# Fitting an antibody to a glutathione S-transferase

This site poses a mixed chemical problem: oily and aromatic side chains lie among charged groups and exposed backbone, so a binder must cover the former without stranding the latter. The target is glutathione S-transferase GST-6.0 from Gammaproteobacteria, and the binder is an antibody Fv. Nothing here is measured: structures and binding effects alike are computed.

Target sequence: MKLYYSSGACSLAPHIILAECGEKYTLEKVDLQNKKTESGKDFLLINMKGYVPALELNNKEILTEVGVILQYIAHQHPAAQLVAESNSFEHYKMLEWLSFISSEIHKNFGSLFAPQIPETYVEMIKAKINNRLKVLEQALEGKQYLFANRFTILDAYLFTVLRWAHHLKIPVENFAAVTDYFSRIKERPSVKQAMQEEGLIKP

Starting design: VH: EVQLQQSGAELVKPGASVKLSCTASGFTSIASYAHWVKQRPEQGLEWIGRILAKSGEIKYDPKFQGKATITADTSSNSAYLQLSSLTSEDTAVYYCSREDIFSGREYWGQGTLVTVSA VL: DIQMTQSPSSLSASLGGKVTITCKASQDIHKYLAWYQHKPGKGPRLLIHYGSDSQPGIPSRFSGSGSGRDYSFSISNLEPEDIATYYCLQDKEGYTFGGGTKLEIK

Here is the predicted structure of the unmutated complex.
Amino acid sequence: MKLYYSSGACSLAPHIILAECGEKYTLEKVDLQNKKTESGKDFLLINMKGYVPALELNNKEILTEVGVILQYIAHQHPAAQLVAESNSFEHYKMLEWLSFISSEIHKNFGSLFAPQIPETYVEMIKAKINNRLKVLEQALEGKQYLFANRFTILDAYLFTVLRWAHHLKIPVENFAAVTDYFSRIKERPSVKQAMQEEGLIKP
Amino acid sequence: EVQLQQSGAELVKPGASVKLSCTASGFTSIASYAHWVKQRPEQGLEWIGRILAKSGEIKYDPKFQGKATITADTSSNSAYLQLSSLTSEDTAVYYCSREDIFSGREYWGQGTLVTVSA
Amino acid sequence: DIQMTQSPSSLSASLGGKVTITCKASQDIHKYLAWYQHKPGKGPRLLIHYGSDSQPGIPSRFSGSGSGRDYSFSISNLEPEDIATYYCLQDKEGYTFGGGTKLEIK
Repeated sequence: MKLYYSSGACSLAPHIILAECGEKYTLEKVDLQNKKTESGKDFLLINMKGYVPALELNNKEILTEVGVILQYIAHQHPAAQLVAESNSFEHYKMLEWLSFISSEIHKNFGSLFAPQIPETYVEMIKAKINNRLKVLEQALEGKQYLFANRFTILDAYLFTVLRWAHHLKIPVENFAAVTDYFSRIKERPSVKQAMQEEGLIKP
Repeated sequence: EVQLQQSGAELVKPGASVKLSCTASGFTSIASYAHWVKQRPEQGLEWIGRILAKSGEIKYDPKFQGKATITADTSSNSAYLQLSSLTSEDTAVYYCSREDIFSGREYWGQGTLVTVSA
Repeated sequence: DIQMTQSPSSLSASLGGKVTITCKASQDIHKYLAWYQHKPGKGPRLLIHYGSDSQPGIPSRFSGSGSGRDYSFSISNLEPEDIATYYCLQDKEGYTFGGGTKLEIK
């Protein structure tokens, strides 16, 4: 499989899952400003939406969207227990969290990067993010992982977007359970491997 | 390779204005800050302000309110610092940096010397 | 406004030795503290961010620690290339550099 990525972007989530399950993969970096891959391809021909991640399968089919890619990779490696059995009630409870992370956490951070946004809108977005962090604080209290007491695709995604909170100076430190959780996931071997391969930490 | 190239040294008169530029090449992130930093002779570093390049959201240190104006042009991958009503206190080296919000990586320019002299 | 007190203002040490530089913030900055190396004629170089997180490509002999208001930066196994001025920066609320520490190696 080939993962199209940008260093530290939301593509880090499927990168972590690829490393966690021991999948064979290659990486291709994307210049998100110029919409070109490092091999010189027009990225819009790979993903017309112009975003990373994109996953090229061995048969050359392309999957896009973080949550879809995460589930696809996880279902190829059921022994890693990164996702619940398809169509089970537990699977739908994971999809609830996946949808929440995507629409309530990731999208709110993404809105801060929109061109020409008014300052009053920036303050509204930051207040929404703070409210969503309160929800995560309650959910993580007394837990090592977001779901099912094990590392899953949810943790790879949540970790990835929480990294941006630190860089954007969102006051995550006001949430002790979220802070402890983030520190714990950061030390996981698959997370370190993915971050090293993206040039985010030392080899 | 990411490289930041700053505009050349400036010799300017008191009361004038100057506009410094900083252009990134090889920078691929769509989510970045551009920062400006001042260093007077034999003094430490002072942060002037930063702009979130794409959104235009900006923050200044209070000491530079009214003195400095920071802008960005995403099409040329450039950031600018305009200094107004120049005095001898504005004689310094001015550094730009770009901070990639996704990666946390930071890149710095070589500095631009501004000399304010009658 | 968050004020940063960096100590010492200058330091002299031997090759292969270890030095420690401290910064104290006027209020809790929750590890939003970075360490920079600055050599004349070059731009500053970020070494450590978030109190202790090393930048890629930074030698392991550079380290940071601390929490709350009190932060430390250490260089072990000093090398001639470490001659520079070192700055802390708080970035919790605004951006404030410490006064700097000039390191010389004798």

Numbering is sequential along each chain. Each trial is compared with the baseline, the best design so far.

## Trial 1

Heavy-chain Phe27 makes a backbone hydrogen bond to target Gln33, while Gly104, in CDR-H3, grazes target His167. What is the expected effect of heavy-chain F27Y + G104P?

Binding is expected to fall sharply, so the baseline stays. No reliable pose emerges. Proline may restrict the loop's backbone, though either swap could be responsible.

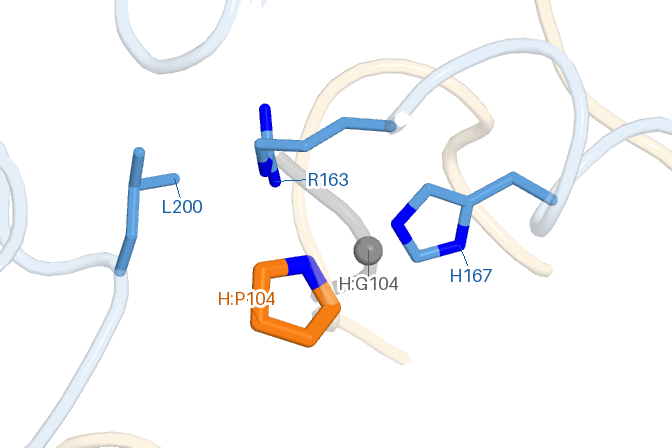
Heavy-chain G104P with target Arg163, His167 and Leu200; close-ups show old side chains gray, new ones orange and target residues blue. These views use one predicted model apiece and draw its polar contacts as dashes; the text counts only contacts that most of the models share.

## Trial 2

Heavy-chain Phe27 bonds to target Gln33, and Leu52, in CDR-H2, rests against target Phe113. Does heavy-chain F27I + L52W make a weaker binder?

Yes, it is predicted to be weaker and is dropped. Trp52 reaches target Leu168 as well as Phe113, but Ile27 only brushes target Asp31 and Gln33. The lost hydrogen bond may outweigh the added packing.

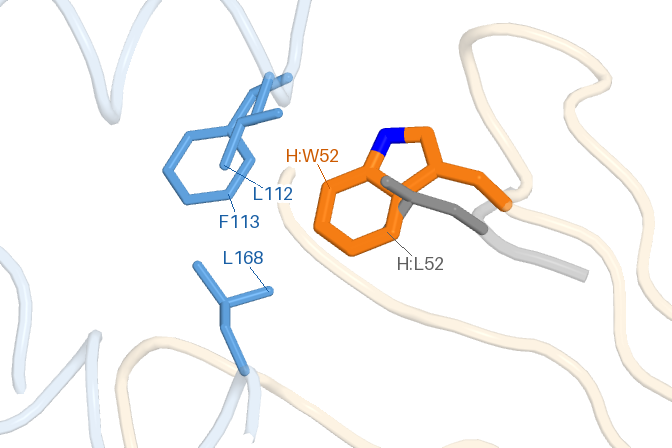
Heavy-chain L52W with target Leu112, Phe113 and Leu168.

## Trial 3

Heavy-chain Phe102 nestles against target Gly8, Ala9, Phe113 and Trp164, its backbone bonding to Arg163. Light-chain Asp91 forms a salt bridge with target Lys169. How would you characterise heavy-chain F102V + light-chain D91S?

It is strongly unfavourable in the prediction and is discarded. The complex has no dependable pose. Valine probably underfills the ring's space, and serine cannot supply the charge.

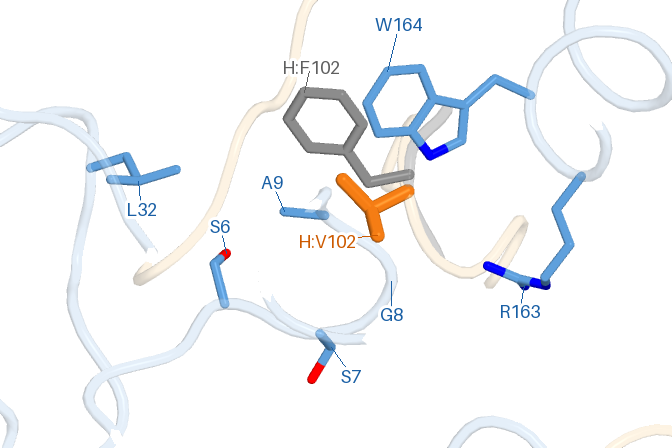
Heavy-chain F102V, overlaid on the baseline pose, with target Gly8, Ala9, Arg163 and Trp164.

## Trial 4

Heavy-chain Ser32 has no lasting target contact, and light-chain Tyr50 lies against target His166. What should heavy-chain S32Y + light-chain Y50F do to binding?

The pair is expected to enhance it and becomes the baseline. Phe50 keeps the His166 contact, so the hydroxyl seems dispensable. Tyr32 finds no steady partner, but heavy-chain Phe27 now packs against target Lys29, Val30 and Asp31, while Thr28 leaves Asp31. CDR-H1 may have resettled, though neither swap can be credited alone.

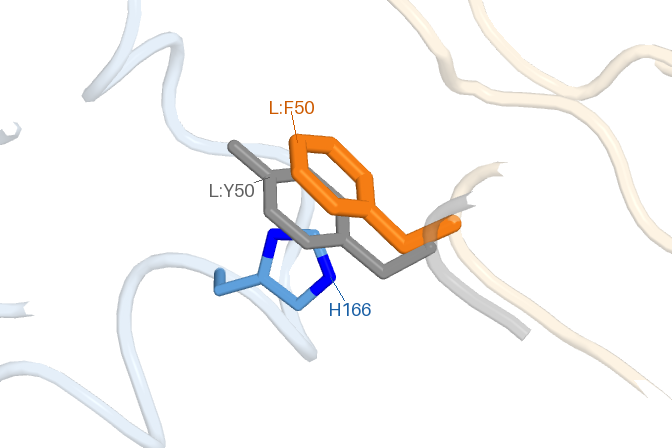
Light-chain Y50F with target His166.

## Trial 5

Heavy-chain Gly26 and Ile58 just skim target Asp31 and Glu119, respectively. Does heavy-chain G26Y + I58Y weaken binding?

No, predicted binding is about equivalent, and the baseline holds. Both tyrosines remain peripheral. Heavy-chain Phe27 gives up its packing while Thr28 regains target Asp31 and bonds to the backbone of Leu32 and Gln33, perhaps an even trade.

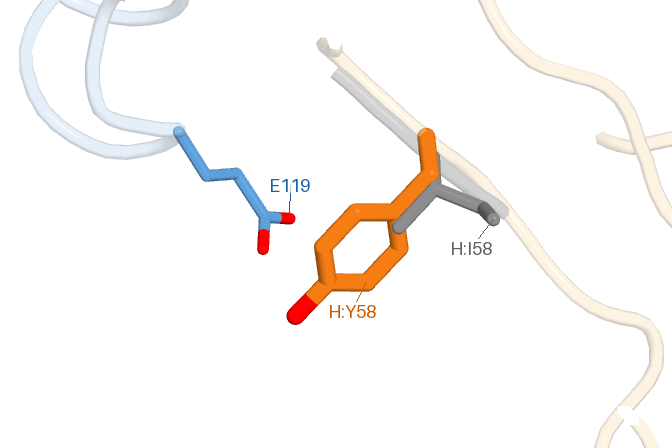
Heavy-chain I58Y with target Glu119.

## Trial 6

Light-chain Ser54 and Tyr95 make glancing contact with target Lys202 and Lys169, respectively. How does light-chain S54D + Y95F affect binding?

The computed effect is roughly neutral, so neither swap is kept. Asp54 packs against Lys202 and forms a salt bridge, while Phe95 has no steady contact. The bridge may be worth little, or Y95F may offset it.

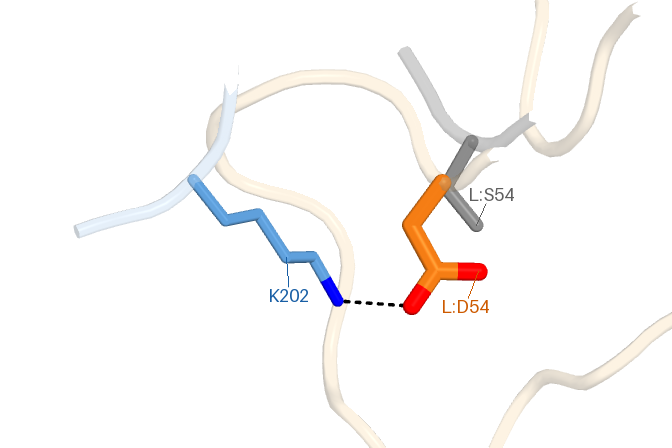
Light-chain S54D with target Lys202.

## Trial 7

Light-chain Lys31 has no consistent partner, and Ser54 grazes target Lys202. What is expected of light-chain K31Y + S54D?

Binding is expected to improve, making this the baseline. Asp54 again pairs with Lys202, while Tyr31 makes no steady contact. Heavy-chain Thr28 takes over from Phe27, as in trial 5. The bridge also appears in trial 6, so it cannot be the whole explanation; removing a positive charge opposite a lysine-bearing surface may help.

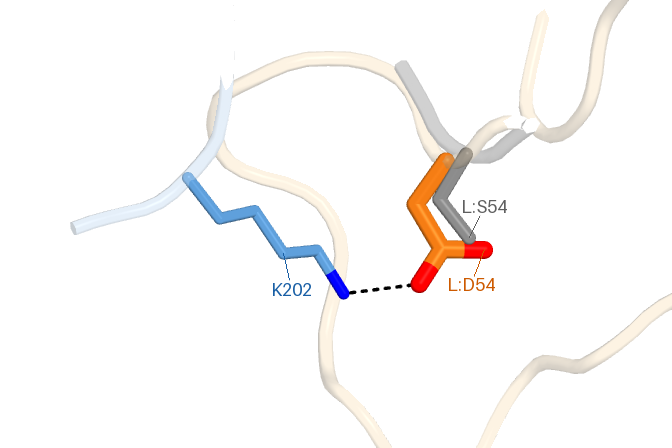
Light-chain S54D with target Lys202.

## Trial 8

Heavy-chain Ser55 packs against target Ile117 and bonds to it, backbone to backbone. Light-chain Asp53 pairs with target Lys186. Is heavy-chain S55M + light-chain D53W a weaker binder?

Yes, it is modelled as weaker and is set aside. Met55 touches target Leu112 and Ile117, and Trp53 touches target Phe182 and Lys186, but the backbone bond and salt bridge disappear. Added bulk seems a poor substitute for these polar links.

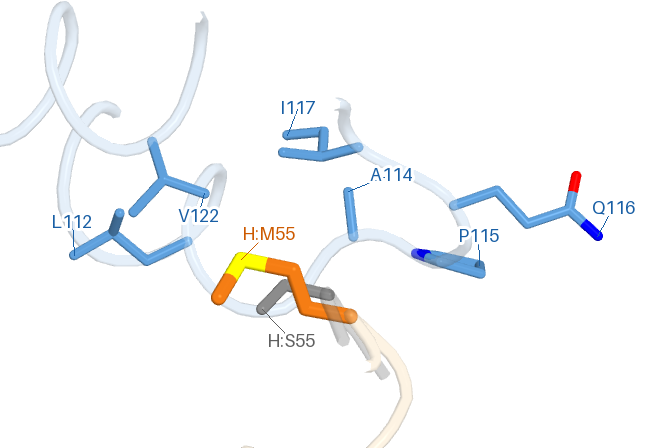
Heavy-chain S55M with target Leu112, Ile117 and Val122.

## Trial 9

Heavy-chain Phe102 sits against target Gly8, Ala9 and Trp164 and bonds to Arg163, while Arg105 skims target Gly199. How would you describe the effect of heavy-chain F102E + R105L?

Predicted binding suffers badly, and the baseline stays. No trustworthy pose is found. Placing a carboxylate in a largely nonpolar recess is a likely cost, though R105L may contribute.

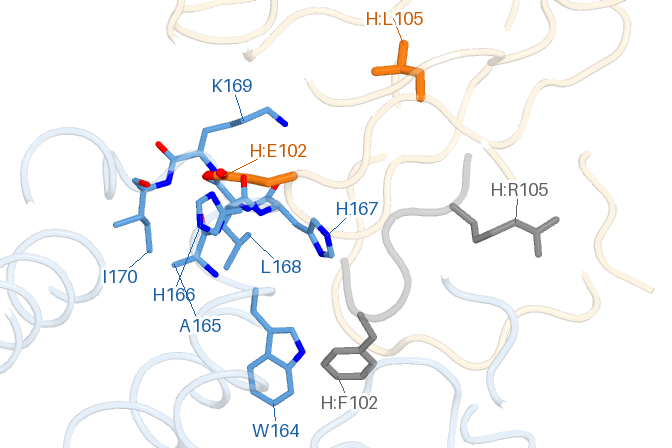
Heavy-chain F102E + R105L, overlaid on the baseline pose, with target Trp164, His166, His167 and Leu168.

## Trial 10

Heavy-chain Ile30 leans on target Leu32 and Gln33, and Tyr33 on target Leu168. What effect should heavy-chain I30L + Y33D have?

The pair is expected to diminish binding and is dropped. Leu30 keeps the same partners, but Asp33 has none. Hydrogen bonds rearrange, with heavy-chain Ile101 and Ser103 losing theirs to target His167 and Arg163. Losing the ring beside Leu168 seems the likelier cause.

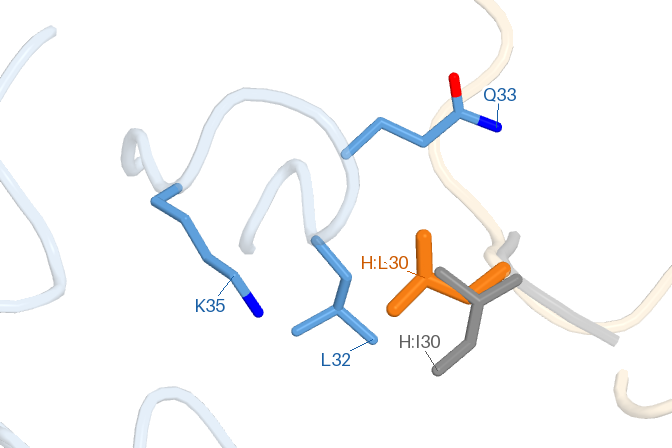
Heavy-chain I30L with target Leu32, Gln33 and Lys35.

## Trial 11

Light-chain Tyr32 packs against target Lys169 and Glu173 and hydrogen-bonds to the latter, while Phe50 brushes target His166. Does light-chain Y32D + F50D weaken binding?

Yes, weaker binding is predicted, so the baseline holds. Asp32 faces the like charge of Glu173, Asp50 has no steady contact, and heavy-chain Thr28 yields to Phe27 again. Repulsion and lost aromatic packing plausibly both count.

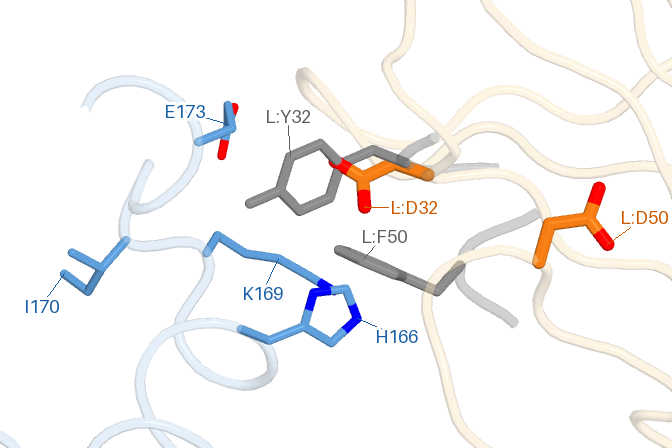
Light-chain Y32D + F50D with target His166, Lys169 and Glu173.

## Trial 12

The backbones of heavy-chain Ser29 and Ser103 bond to target Gln33 and Arg163, respectively, and Ser103 also touches target Ser7. How does heavy-chain S29K + S103V fare?

The prediction is very unfavourable, and the pair is discarded. Val103 keeps its contacts and adds target Leu200. Lys29 loses Gln33 and merely grazes target Ser6 and Ser7, while heavy-chain Thr28 loses its hold too. The long lysine may dislodge CDR-H1.

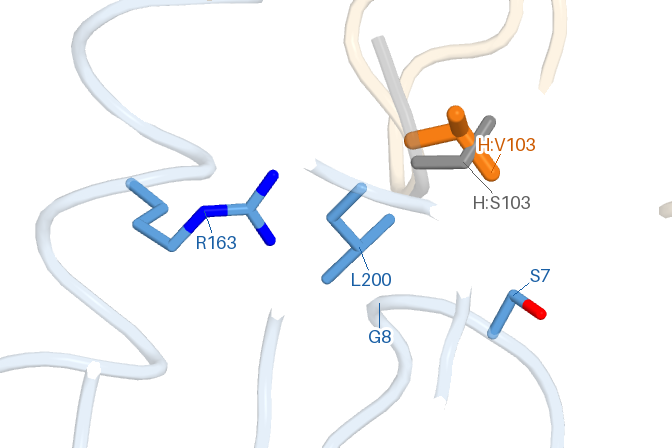
Heavy-chain S103V with target Ser7, Gly8, Arg163 and Leu200.

## Trial 13

Heavy-chain Phe102 contacts target Gly8, Ala9, Arg163 and Trp164, and Gly104 grazes target His167. What is the expected effect of heavy-chain F102I + G104S?

Binding is expected to decline, so the baseline stays. Ile102 keeps those partners and Ser104 bonds to His167, while neighbouring contacts reshuffle. The contacts do not explain the loss; isoleucine may fill the recess less well than a flat ring.

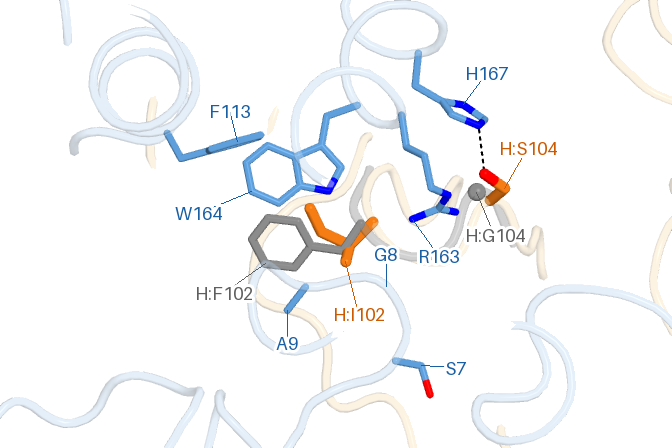
Heavy-chain F102I + G104S with target Gly8, Ala9, Arg163, Trp164 and His167.

## Trial 14

Heavy-chain Lys54 rests on target Pro115 and bonds to the backbone of Gln116, while Gly104 skims target His167. Does heavy-chain K54E + G104E make a weaker binder?

No, it is predicted to be stronger and becomes the baseline. Glu54 leaves Pro115 but keeps the backbone bond. Glu104 forms a salt bridge with target Arg163 and packs against His167, to which heavy-chain Tyr33 and Glu99 now also bond. This network plausibly outweighs some lost hydrophobic packing, although the swaps are not tested separately.

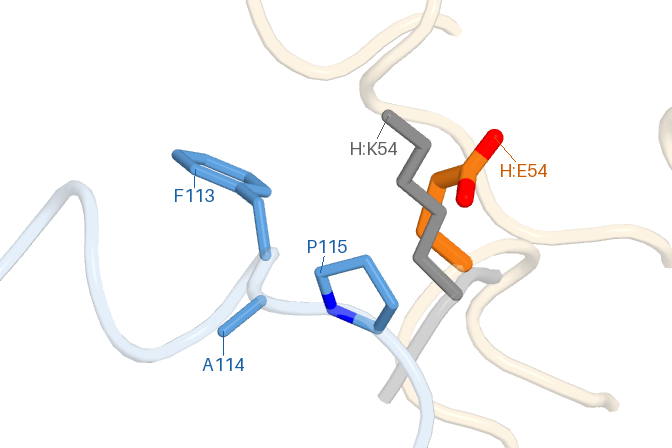
Heavy-chain K54E with target Phe113, Ala114 and Pro115.

## Trial 15

Heavy-chain Ile101 packs against target Phe113, Trp164, His167 and Leu168. Phe102 contacts target Gly8, Ala9, Phe113 and Trp164 and bonds to Arg163. How would you characterise heavy-chain I101V + F102I?

Computed binding suffers greatly, and the pair is dropped. Val101 no longer reaches Trp164, Ile102 loses the Arg163 bond, and the backbone bonds of heavy-chain Thr28 vanish. Shrinking both side chains probably loosens the core.

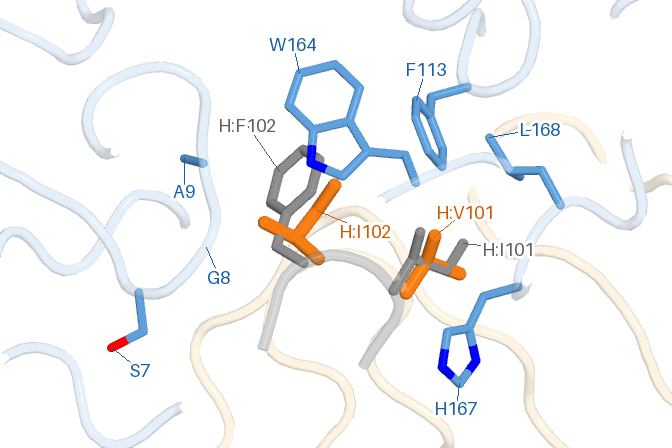
Heavy-chain I101V + F102I with target Phe113, Trp164, His167 and Leu168.

## The resulting design

The best design comes from trial 14 and carries heavy-chain S32Y + K54E + G104E and light-chain K31Y + Y50F + S54D. It is predicted to bind far better than the start, with a confidently modelled interface.

Final design: VH: EVQLQQSGAELVKPGASVKLSCTASGFTSIAYYAHWVKQRPEQGLEWIGRILAESGEIKYDPKFQGKATITADTSSNSAYLQLSSLTSEDTAVYYCSREDIFSEREYWGQGTLVTVSA VL: DIQMTQSPSSLSASLGGKVTITCKASQDIHYYLAWYQHKPGKGPRLLIHFGSDDQPGIPSRFSGSGSGRDYSFSISNLEPEDIATYYCLQDKEGYTFGGGTKLEIK

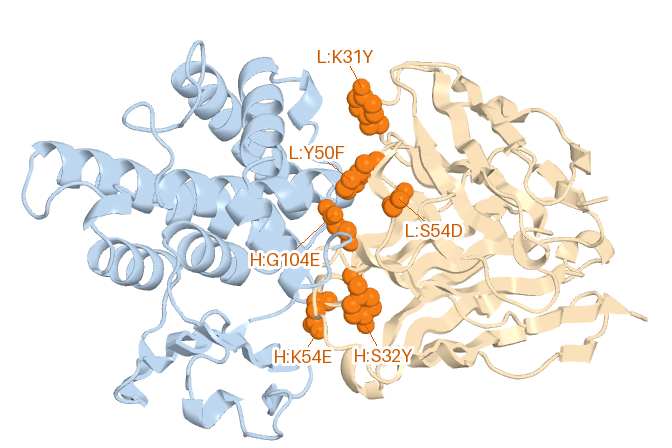
The whole final complex, with the target pale blue, the binder pale orange and side chains that differ from the start as orange spheres.

## What this target wants

Because swaps come in pairs, these preferences are inferences. At the core, the predictions favor large hydrophobic side chains, heavy-chain Ile101 and Phe102, against target Gly8, Ala9, Phe113, Trp164 and Leu168. Every variant replacing Phe102 fares worse.

Around that core, they favor acids facing the target's basic residues: heavy-chain Glu104 at Arg163, and light-chain Asp53, Asp54 and Asp91 at Lys186, Lys202 and Lys169. Aromatic rings suit heavy-chain position 33, near target His167 and Leu168, and light-chain positions 32 and 50, near target Glu173 and His166. Small polar residues at heavy-chain positions 28, 29 and 55 go with backbone bonds to target Leu32, Gln33 and Ile117.

The predictions argue against shrinking or charging the core, putting an acid beside target Glu173, trading polar links for bulk, and probably placing proline at heavy-chain position 104.